Minibinder variants against a Streptomyces AraC family transcriptional regulator

Target sequence: MAGPHHHAYVWLGSGDVLVKPGDAHRRPDHPEFRSAQVMPLECADWLLKPAARIEATFDEAKEGAEWYAGQLARYAELFVGASMPDPLYEETVRALAAGEDRVGGWWVSGGRFLSLNLIACSPHRVRPEYTCPQR

Starting binder sequence: GLTEDEADALVDELQRTFRDLGADVSVIEADNFKMVIAVLEDGSALAFVLNRYRDEDGVHYKLEVVEFPR

Modelled complex:
């Protein structure tokens, strides 16, 4: 990929995994980091996971924002009382167009945590040394 | 609801309070929340989740606590 874009990542997992002490495998310098299924502690570190973890890649902010809203709709049954989080479409478009990440997380039914992530790539502002995982 | 500054102050206060009690404390932030996880010495844990919402007066945070028994 020659220009700026975003990679999309999803994690849905037990809260027990998320709150487990001794989470060194969630840090990039740990040998198990790349194989760990749990989301990384820092969102930029998604870019260090294998490319197979990428759900989608977007050059256009509007397409990324549409994906984000669509994922919330896809997971709607996990939210208690049928309440839907607001995807905040216009805010998401603005953030992605500015080369920023868009990261959401929710405690959902069954004691689970859902994380939806649009991570800026080529470059990522906080970790500009990180290269595109799809190269 | 709490303002952004009040939410940030609460995160700092929770970290300090639980660290003083000997808990293993971590913080996770996203666009829609701030979360303080305190794992207590007995192995139980608390997640203090400040959920972001917008109303006519602006952006605010509402506290939710999730408990994890040992």

Nothing was measured at the bench; all structures and effects on binding are model predictions.

1. The first variant carried F68S. In strand 4 of the starting binder, F68 rested against target G15, V19 and W107. Binding after F68S was predicted to be weaker. The model could not place the variant reliably; serine was probably too small and polar to cover that nonpolar patch. The starting design remained the current lead.

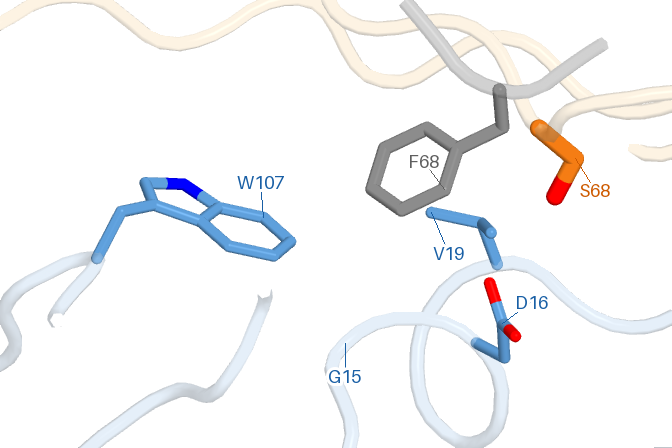
F68S with target G15, D16, V19 and W107, showing the old side chain in gray, the new one in orange and target residues in blue. These views use one predicted model apiece and draw its polar contacts as dashes; the text counts only contacts that most of the models share.

2. F33S replaced a strand 2 ring that lay against target G105 and F113. This variant's predicted affinity was far lower than the current lead's, and it was dropped. No dependable binding geometry emerged. Glycine leaves the backbone exposed for a flat ring to lie on, a fit that serine presumably could not reproduce.

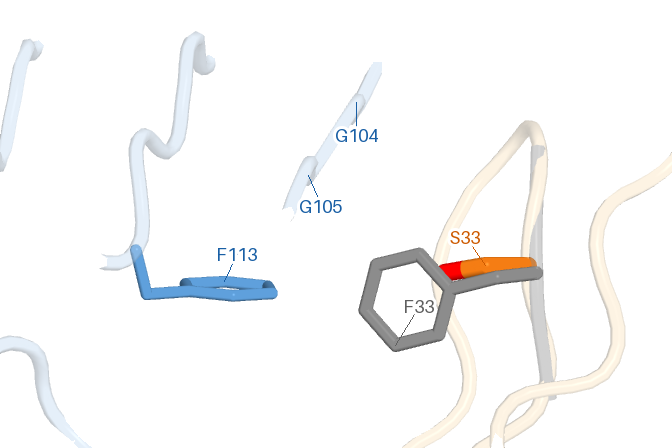
F33S, laid onto the earlier design's pose, with target G104, G105 and F113.

3. A30P and F68Y were made together. Binder loop residue A30 had touched target V103 and G104, while F68 met target G15, V19 and W107. The short version for this pair: likely much worse binding, so neither was kept. The modelled placement was uncertain. Proline may have distorted the loop, or the tyrosine hydroxyl may have been costly to bury, but the effects could not be separated.

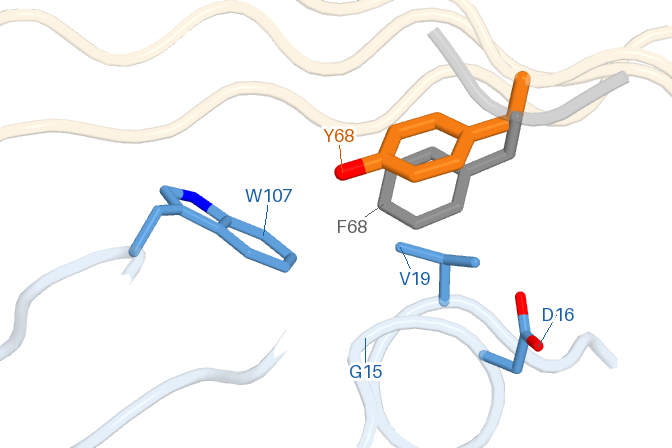
F68Y, laid onto the earlier design's pose, with target G15, D16, V19 and W107.

4. N32Q lengthened a binder loop residue that hydrogen-bonded to the backbone of target G105 and touched target W106. Binding after N32Q was predicted to be far stronger, and the variant became the current lead. Q32 lay along target R102, V103 and G104, taking over from binder D31 a backbone-to-backbone hydrogen bond with V103. Binder S26 also gained a hydrogen bond to target D23. The extra methylene seemed to let the loop settle better along the target strand.

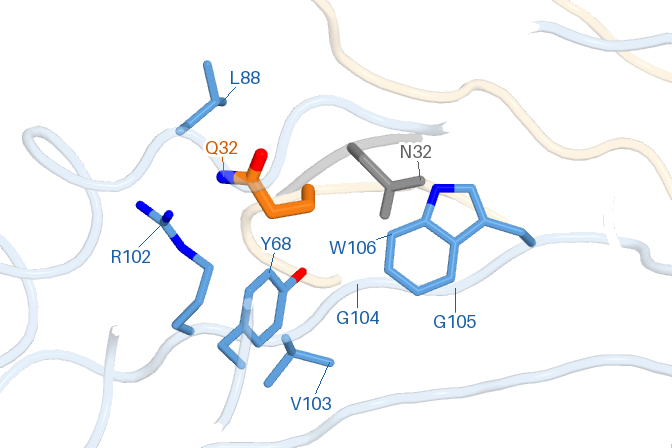
N32Q with target R102, V103, G104, G105 and W106 among the residues drawn.

5. V49N put an amide in binder strand 3, where valine had touched target W107. The variant showed higher computed affinity and became the current lead. N49 still met W107, and binder P69 gained a backbone hydrogen bond to target K20, while other contacts lapsed, including binder V39 with target P21. This mixed exchange did not clearly explain the gain.

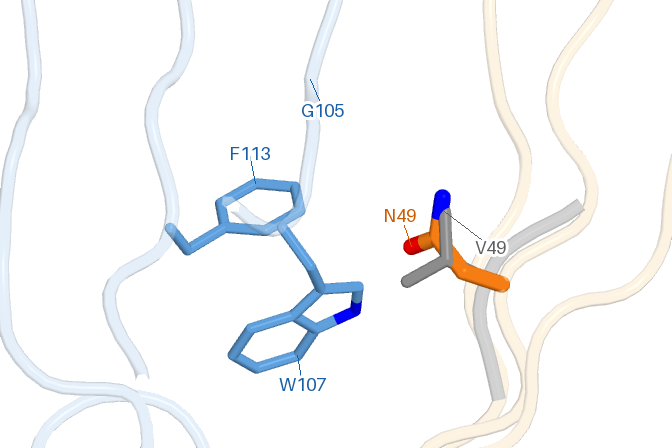
V49N with target G105, W107 and F113.

6. P69T changed the binder loop residue whose backbone bonded to target K20. The short version for P69T: likely no change in binding, so the current lead stood. T69 held no consistent contact, but binder D24 bonded to the backbone of target G22 and binder V39 again met target P21, perhaps offsetting the loss.

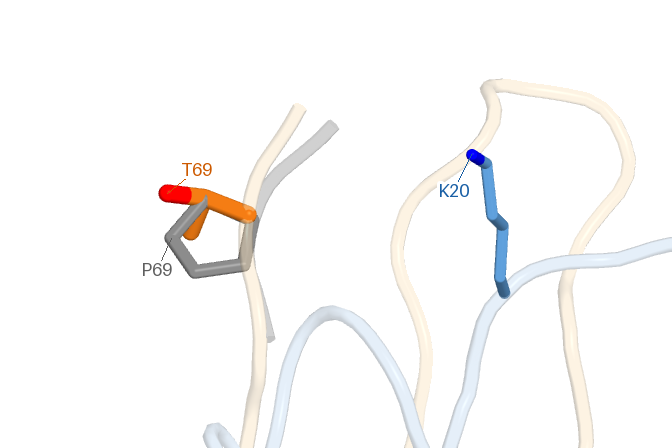
P69T with target K20.

7. M35R introduced a charge in binder strand 2, where methionine sat against target L18, W107 and F113. Binding after M35R was expected to be far weaker, and methionine stayed. R35 kept W107 and F113 but lost L18 and came near target R26. A positive charge in a hydrophobic site, close to another positive charge, was the probable cost.

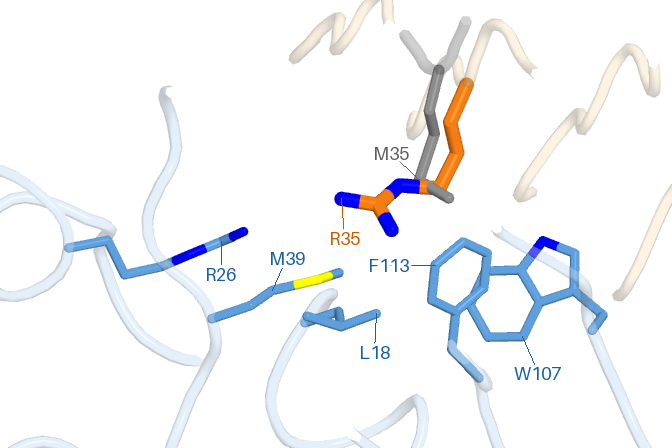
M35R with target L18, R26, M39, W107 and F113.

8. D31N neutralized a binder loop residue that formed a salt bridge with target R102 and a hydrogen bond to the backbone of target V103. Against the current lead, this variant had far lower predicted affinity and was set aside. N31 still touched R102 and bonded to the target backbone at D101 and V103, but the salt bridge was gone, and binder R52 now sat near R102. The negative charge apparently mattered more than the added hydrogen bond.

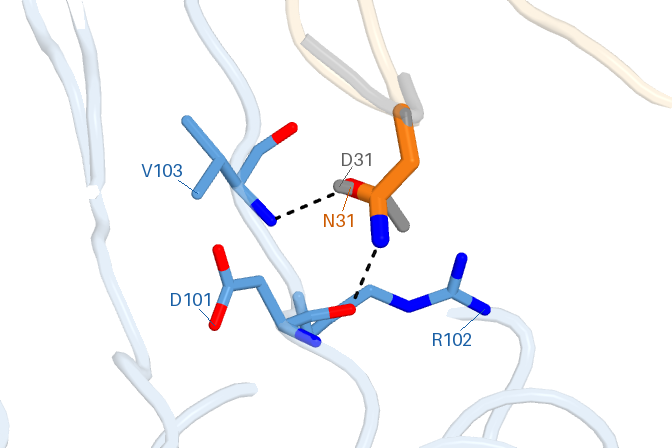
D31N with target D101, R102 and V103.

9. A30G was paired with M35Q. Binder A30 had touched target V103, and M35 had met target L18, W107 and F113. In short, worse binding was predicted, and neither was retained. G30 only grazed V103, and Q35 kept just F113. Reduced nonpolar contact was a plausible cause, though each substitution's share was unknown.

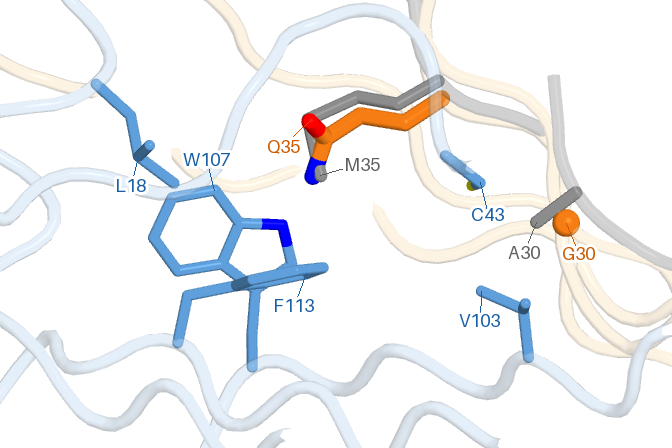
M35Q and A30G with target L18, C43, V103, W107 and F113.

10. F33M put a flexible hydrophobic chain where the binder's ring covered target G104, G105 and F113. Modelled binding after F33M was far weaker, leaving the current lead in place. M33 reached the same residues, so the contacts alone did not explain the drop. Together with F33S, it suggested a need for the ring's flat, rigid shape.

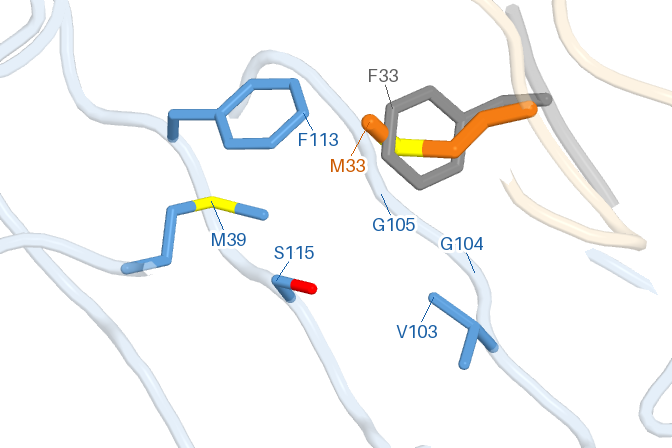
F33M with target M39, V103, G104, G105, F113 and S115.

11. F33K and V59N came together. Binder F33 lay on target G104, G105 and F113, whereas V59, in strand 4, had no lasting target contact. The variant's computed affinity was far below the current lead's, and it was discarded. It could not be positioned with confidence. Trading the ring for a charge seemed the likelier cause, although V59N was not tried alone.

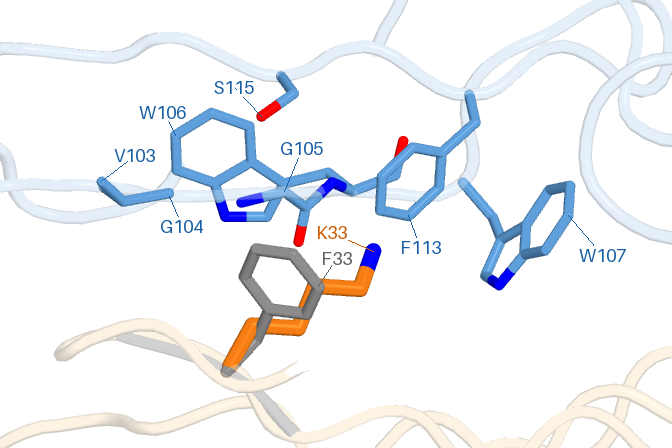
F33K, laid onto the earlier design's pose, with target residues including G104, G105 and F113.

12. S26T was combined with E64D. In binder strand 1, S26 had hydrogen-bonded to target D23; in strand 4, E64 had only brushed target W107. The short version for this pair: likely better binding, and both entered the current lead. T26 kept the D23 bond and D64 settled against W107. Binder N49 left W107 and, along with binder N51, bonded to the backbone of target G105. Those bonds may have helped, but neither substitution could be credited individually.

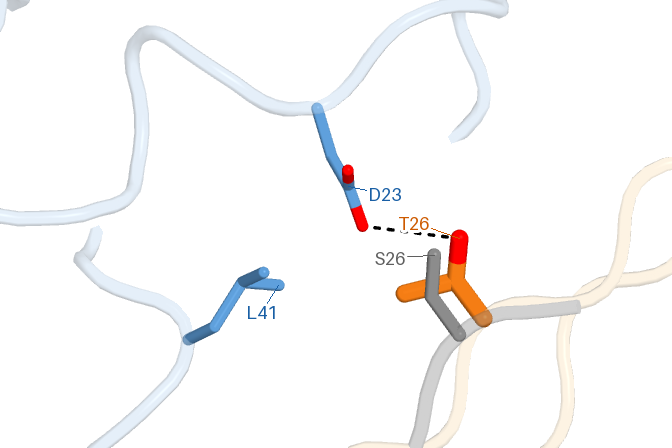
S26T with target D23 and L41.

13. Q32Y placed a ring in the binder loop, where glutamine lay along target R102, V103 and G104 and paired with V103's backbone. Binding after Q32Y was predicted to be far weaker, so glutamine stayed. The binder adopted a different pose, with Y32 touching target C43 and V103 and lacking the backbone bond. The ring was probably too bulky for the earlier arrangement.

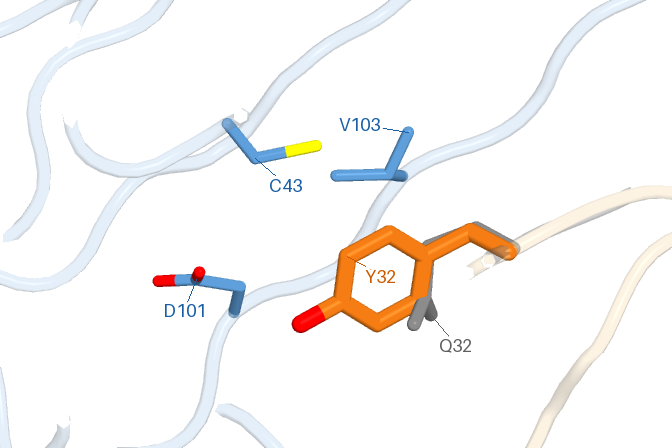
Q32Y, with the old binder laid onto the new pose, beside target C43, D101 and V103.

14. I28Y enlarged a binder strand 1 residue that touched target L41. This variant's predicted affinity was similar to the current lead's, and it was not adopted. Y28 kept L41, reached target M39 and hydrogen-bonded to target R26. Losses elsewhere, including binder M35 with target L18 and binder D64 with target W107, may have cancelled those gains.

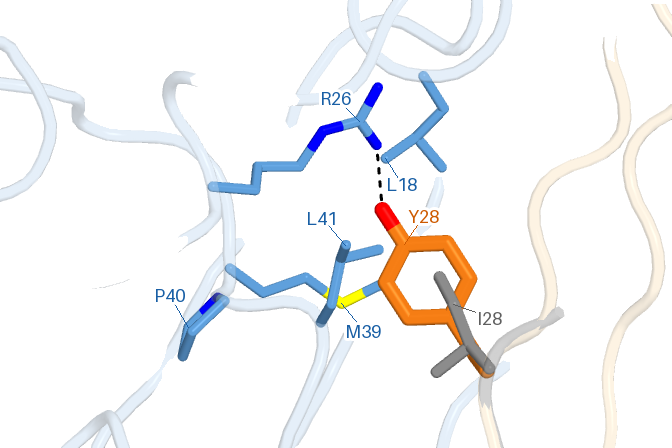
I28Y with target L18, R26, M39, P40 and L41.

15. D31N was made together with V66R. Binder D31 had engaged target R102 and the backbone of V103, while V66, in strand 4, rested on target W107. In short, the model expected worse binding, and the current lead held. N31 again lacked the salt bridge, R66 still met W107, and binder Q32 gained a hydrogen bond to R102. The missing charge probably contributed, as with D31N alone; the effect of V66R was not isolated.

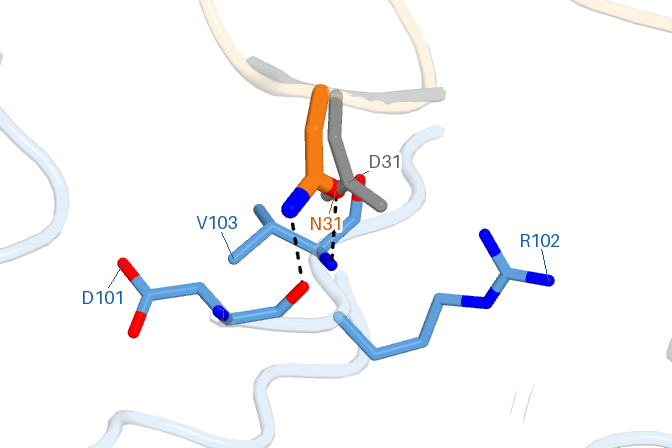
D31N with target D101, R102 and V103.

16. R54N changed a binder strand 3 residue that formed a salt bridge with target E91. Predicted binding after R54N was about the same, and arginine was retained. N54 hydrogen-bonded to E91 and touched target L88, which may have made up for the lost charge pair.

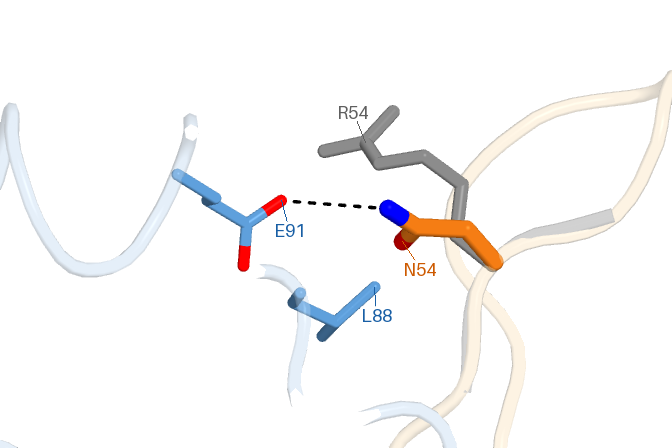
R54N with target L88 and E91.

The best design overall was variant 12, carrying S26T, N32Q, V49N and E64D. It was predicted to bind far better than the start, with a confidently modelled interface.

Final binder sequence: GLTEDEADALVDELQRTFRDLGADVTVIEADQFKMVIAVLEDGSALAFNLNRYRDEDGVHYKLDVVEFPR

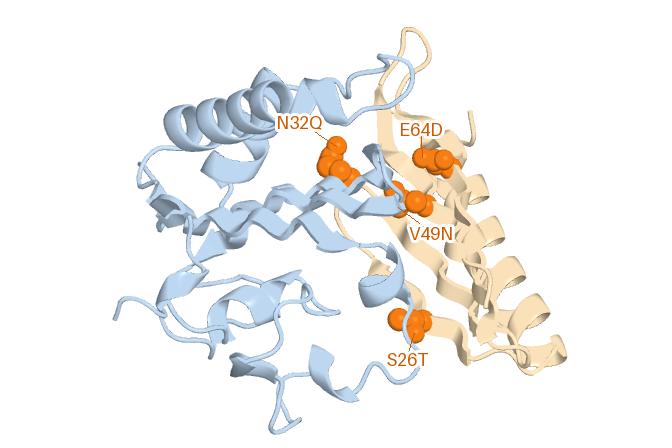
The final complex, with the target in pale blue, the binder in pale orange and side chains that differ from the start as orange spheres.

The predictions favored a binder loop fitted closely to the target strand from R102 to G105. That meant aspartate at binder position 31 to pair with target R102, glutamine at 32 to lie along the strand, and phenylalanine at 33 over target G104, G105 and F113. They also favored nonpolar cover around target W107, with binder M35 extending to target L18 and binder F68 to target V19. Polar side chains suited other binder positions: N49, which ended up bonded to the backbone of target G105, and T26 and D64, supported only as a pair. Binder positions 28, 54 and 69 each tolerated the one alternative tried. The predictions argued against neutralizing binder D31, putting a bulky ring at 32, giving up the ring at 33, placing a positive charge at 35 near target R26, or shrinking F68 to a small polar residue.